# Mutations at the interface of a ClpS minibinder

The starting design is an 89-residue minibinder that lays a five-stranded sheet against helices and loop residues of its target, the ATP-dependent Clp protease adapter protein ClpS from the Terrabacteria group.

Target sequence: MPTTSTPPTTLTAAAPTLPVEAPDADVEEHTDLDQPWNVIVWNDPVTLMSYVVYVLRKLFGYDEATATQLMLQVHHEGKAVVASEPREKAEHYVSRLHAHGLHATLSRA

Starting design: SLSKFNLPGGILVVLLNLPGQNKAYVAIEAKTEKEAKKLLEETIEVGKNSPYMLKEEDYSAKIYPFGAVLVVKSKFYDEIKKYLERLAN

Nonpolar binder side chains cover target Met49 and Leu72, while polar groups reach target Ser50, Glu64, His75 and His76. Every structure and binding effect described here is computed rather than measured. Each mutant is compared with the parent sequence, meaning the best design so far, and only improvements are carried forward.

## Threonine in place of Gly67

Binder Gly67, on the fifth strand, only grazes target Met49. With threonine here, the predicted result is impaired binding.

Threonine and binder Ala27 now rest against target Met49, but binder Tyr64 and Val69 lose touch with it, and binder Lys62 loses its hydrogen bond to the backbone of target His76. The added bulk probably unsettles its neighbors.

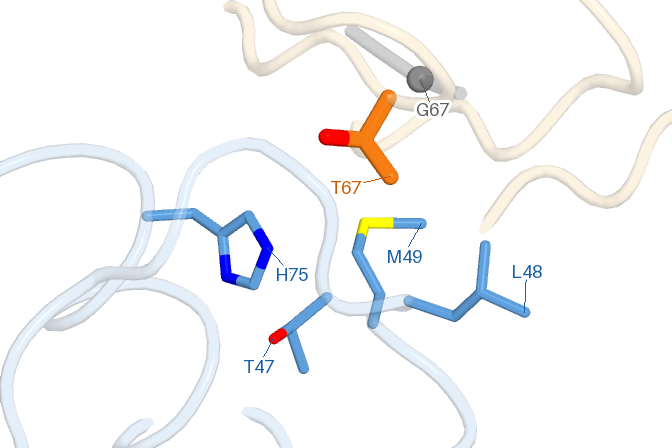
Threonine (orange) in place of binder Gly67 (gray), with target Thr47, Leu48, Met49 and His75 in blue. In every panel, a dashed line is a polar contact in that particular model; a bond that most other predictions lack is treated as absent in the text.

## Threonine in place of Leu2

Binder Leu2, on the first strand, lies against Glu64, Ala65 and Thr68 of a target helix. Compared with the parent sequence, the threonine mutant is predicted to have reduced affinity.

Only a faint contact with target Ala65 remains. Threonine, shorter and more polar, seems unable to cover the same surface.

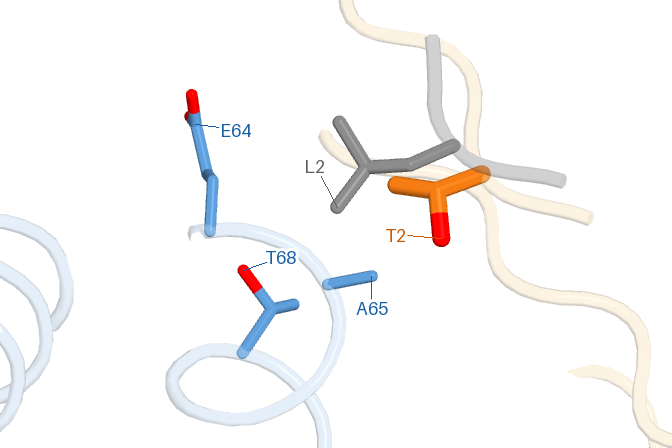
Threonine in place of binder Leu2, with target Glu64, Ala65 and Thr68.

## Tyrosine in place of Lys4

Binder Lys4, also on the first strand, forms a salt bridge with target Glu64. When tyrosine is evaluated here, it hurts modelled binding.

Tyrosine touches the same glutamate and hydrogen-bonds to it, but a neutral hydroxyl is apparently a poor substitute for a complementary charge.

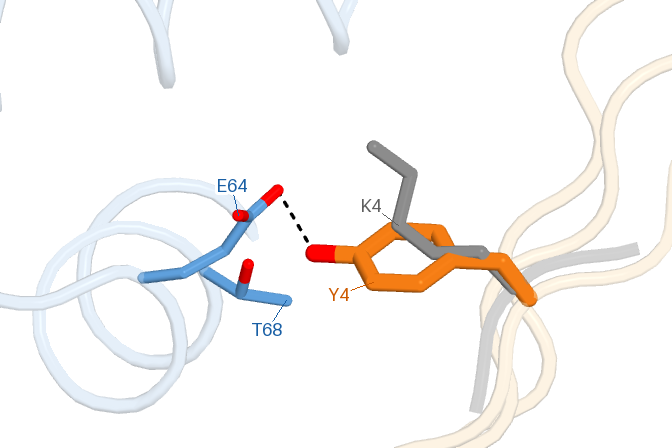
Tyrosine in place of binder Lys4, with target Glu64 and Thr68.

## Methionine in place of Gln21

Binder Gln21 sits in a loop and brushes target Gln69. For methionine, the prediction is no appreciable difference, so glutamine stays.

Methionine finds no lasting contact with the target, suggesting that this position is too peripheral to contribute much.

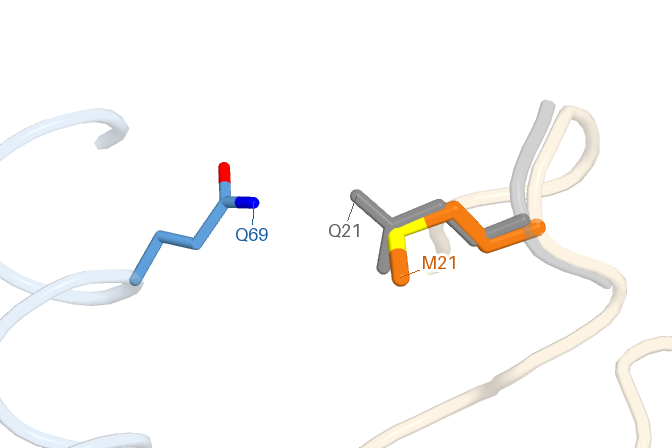
Methionine in place of binder Gln21, with target Gln69.

## Proline in place of Tyr64

Binder Tyr64, on the fourth strand, contacts target Pro45, Met49 and His75 and hydrogen-bonds to that histidine's backbone. Taken on its own, proline appears to disfavor predicted binding strongly.

Proline still meets target Met49 and His75, but the hydrogen bond and the Pro45 contact disappear, and binder Phe66 parts from target Val46. The loss of a polar side chain probably matters, and proline, lacking an amide hydrogen, may also distort the strand.

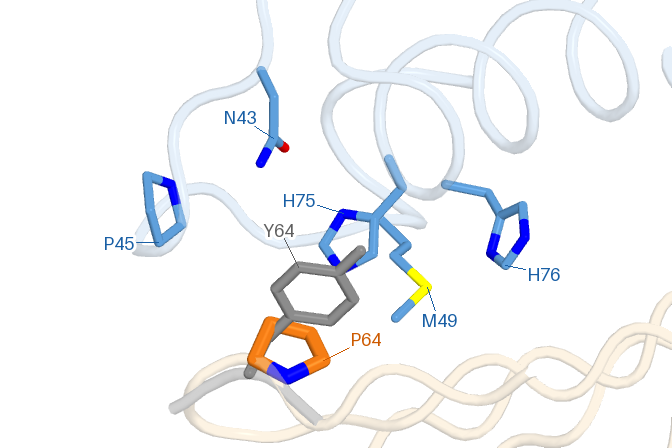
Proline in place of binder Tyr64, with target Pro45, Met49 and His75.

## Valine in place of Glu29

Binder Glu29, on the third strand, leans on target Leu48 and hydrogen-bonds to the backbone of target Met49 and Ser50, as well as to the serine's side chain. The valine mutant is expected to bind far worse.

It cannot be placed reliably on the target, so its contacts are unknown. Valine's side chain accepts no hydrogen bonds, which plausibly removes an anchor.

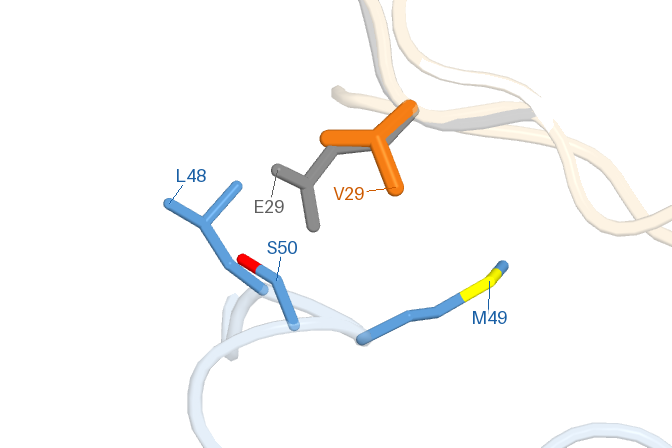
Valine in place of binder Glu29, overlaid on the parent's pose, with target Leu48, Met49 and Ser50.

## Glutamate in place of Tyr64

Glutamate replaces binder Tyr64, the ring that touches target Pro45, Met49 and His75 and bonds to the His75 backbone. What follows is an enhancement of predicted binding, and this mutant becomes the parent sequence.

The new binder Glu64, distinct from the target's Glu64, stays against target Pro45 and hydrogen-bonds to target Asn43 and His75. A carboxylate can accept bonds from two partners at once, which seems to outweigh the loss of the bond between binder Lys62 and the backbone of target His76.

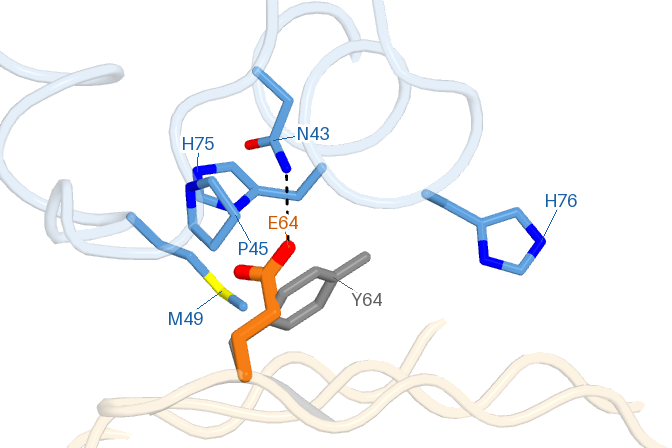
Glutamate in place of binder Tyr64, with target Asn43, Pro45 and His75.

## Phenylalanine in place of Glu29

Binder Glu29 holds target Met49 and Ser50 through hydrogen bonds. Relative to the parent sequence, phenylalanine is predicted to reduce affinity sharply.

No trustworthy arrangement of the complex emerges. The ring might offer nonpolar surface to target Leu48, but presumably cannot make up for the missing bonds.

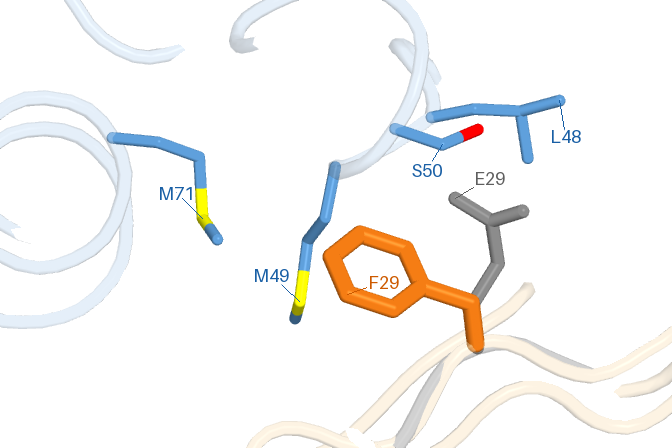
Phenylalanine in place of binder Glu29, overlaid on the parent's pose, with target Leu48, Met49, Ser50 and Met71.

## Glutamate in place of Val14

Binder Val14, on the second strand, scarcely reaches target Thr68. On evaluation, glutamate neither helps nor hurts computed binding, and valine is retained.

The new carboxylate lies near the like charge of target Glu64. Any repulsion appears mild, and valine had little contact to lose.

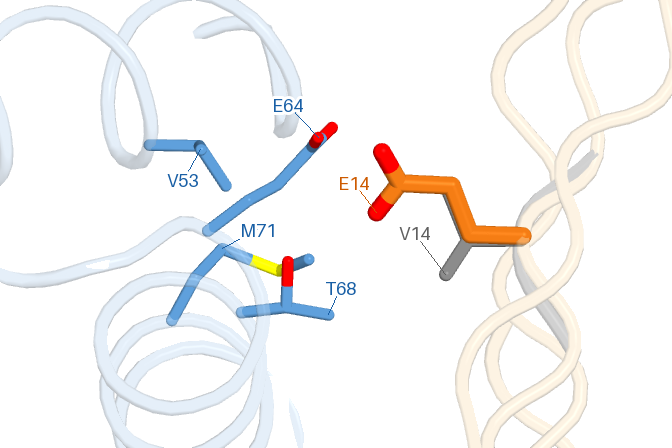
Glutamate in place of binder Val14, with target Val53, Glu64, Thr68 and Met71.

## Isoleucine in place of Glu64

Binder Glu64 bonds to target Asn43 and His75 and rests on target Pro45. For isoleucine, the predicted verdict is far worse binding.

Isoleucine contacts target Met49 and His75 without either hydrogen bond, and binder Pro65 and Phe66 both lose target Val46. As with proline, nonpolar contact seems not to replace polar bonding here.

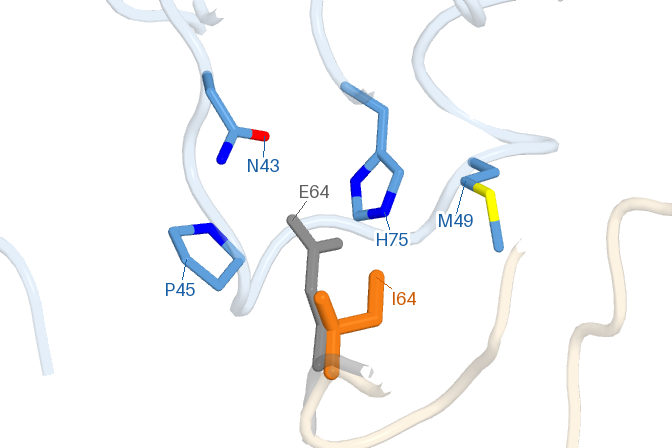
Isoleucine in place of binder Glu64, with target Asn43, Pro45, Met49 and His75.

## Tryptophan in place of Ala68

Binder Ala68, on the fifth strand, makes marginal contact with target Met49. By itself, tryptophan appears to disfavor modelled binding heavily.

The large ring only skims target Met49 and His75. Other binder residues gain contact with those two, but binder Glu64 loses its bond to target His75, and binder Pro65 leaves target Val46. Accommodating the ring probably shifts this part of the interface.

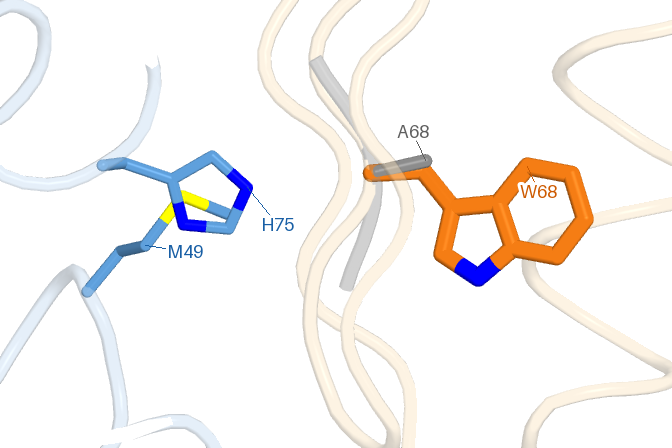
Tryptophan in place of binder Ala68, with target Met49 and His75.

## Phenylalanine in place of Val14

Binder Val14 offers only its light touch on target Thr68. The phenylalanine mutant is expected to bind better, and it becomes the parent sequence.

The ring settles against target Ser50, Val53, Thr68 and Met71, apparently filling a partly nonpolar hollow that valine leaves open. Meanwhile, binder Lys4 gains packing against target Glu64, and binder Val69 loses contact with target Met49.

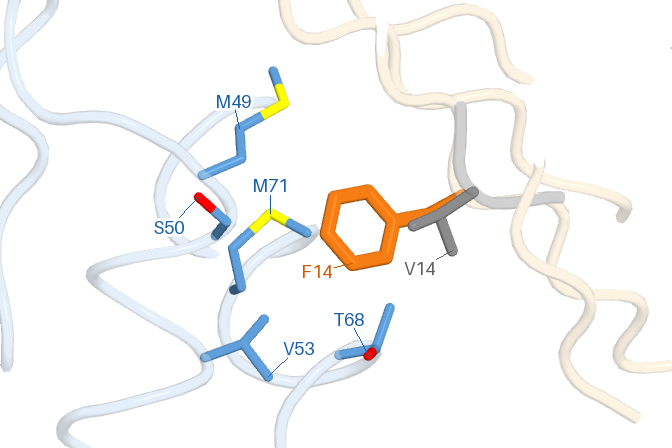
Phenylalanine in place of binder Val14, with target Ser50, Val53, Thr68 and Met71.

## Tryptophan in place of Glu29

Tryptophan replaces binder Glu29, the hydrogen-bond partner of target Met49 and Ser50. The computed consequence is severely impaired binding.

Again the complex is too uncertain to read. Valine, phenylalanine and tryptophan differ widely in size yet fare alike, which points to the missing carboxylate as the common cause.

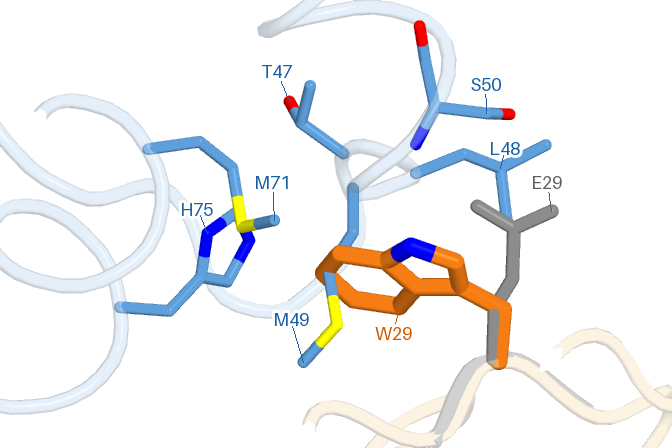
Tryptophan in place of binder Glu29, overlaid on the parent's pose, with target Leu48, Met49 and Ser50.

## Asparagine in place of Glu64

In the current parent sequence, binder Glu64 bonds to target Asn43 and lies against target Pro45 and His75. Asparagine is predicted to lower affinity.

It keeps that packing and bonds to target His75, but the bond to Asn43 is gone, and binder Pro65 loses target Val46. The shorter, neutral amide seems to reproduce only part of glutamate's role.

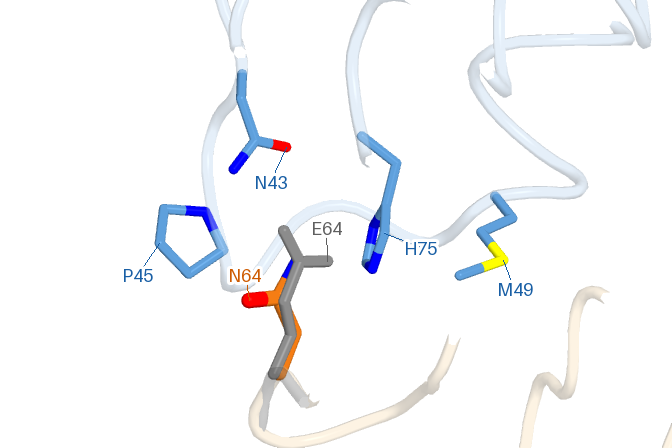
Asparagine in place of binder Glu64, with target Asn43, Pro45 and His75.

## Isoleucine in place of Phe66

Binder Phe66, in a loop, covers target Val46 and Leu48. Evaluated at this position, isoleucine hurts predicted binding.

It touches the same two residues, so the contacts do not explain the difference. A broad ring may simply cover them more fully.

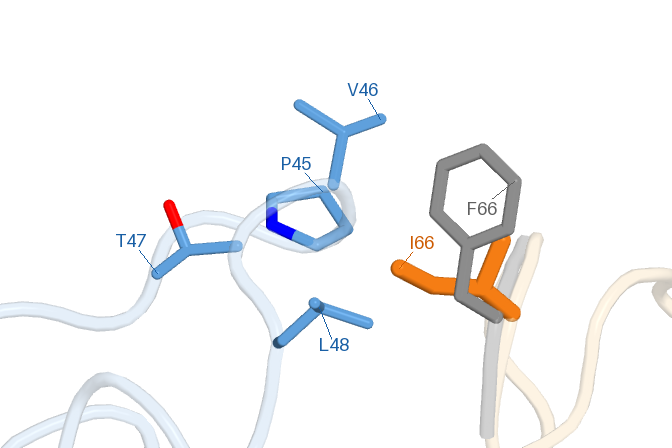
Isoleucine in place of binder Phe66, with target Val46 and Leu48.

## Glycine in place of Ala27

Binder Ala27, on the third strand, sits against target Met49 in the parent sequence. For glycine, the prediction is better binding, and the mutation is kept.

Glycine only grazes target Met49 and Leu72, while binder Ser60 gains packing against target His76 and binder Val69 against target His75. Removing a methyl group may let the sheet seat more closely.

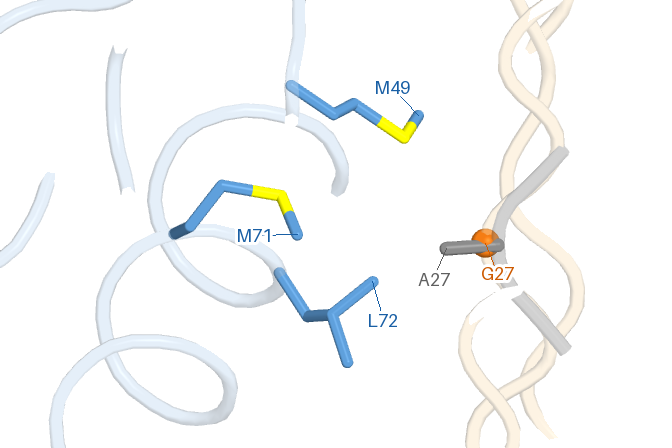
Glycine in place of binder Ala27, with target Met49, Met71 and Leu72.

## Phe14, Gly27 and Glu64 together

The best design carries phenylalanine in place of Val14, glycine in place of Ala27 and glutamate in place of Tyr64. It is predicted to bind far better than the starting design, and its interface is modelled with confidence.

Final design: SLSKFNLPGGILVFLLNLPGQNKAYVGIEAKTEKEAKKLLEETIEVGKNSPYMLKEEDYSAKIEPFGAVLVVKSKFYDEIKKYLERLAN

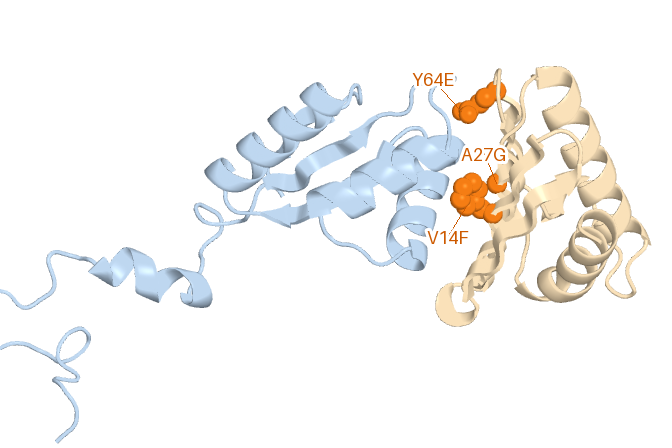
The final complex, with the target pale blue, the binder pale orange and the side chains that differ from the start as orange spheres.

Against ClpS, the predictions favor two carboxylates on the binder: Glu29 for target Met49 and Ser50, and Glu64 for target Asn43 and His75. They also favor a positive charge at binder position 4, opposite target Glu64. Nonpolar coverage is best supplied, among the residues tried, by leucine at binder position 2 and phenylalanine at 14 and 66. Binder Leu16, Tyr25 and Val69 cover target Leu72, and binder Ser60 and Lys62 bond to target His76, though no mutant tests these positions.

Near target Met49, the predictions prefer small residues: glycine at binder positions 27 and 67, and alanine at 68. They weigh most heavily against a bulky ring at binder position 68 and against nonpolar replacements for either anchoring glutamate.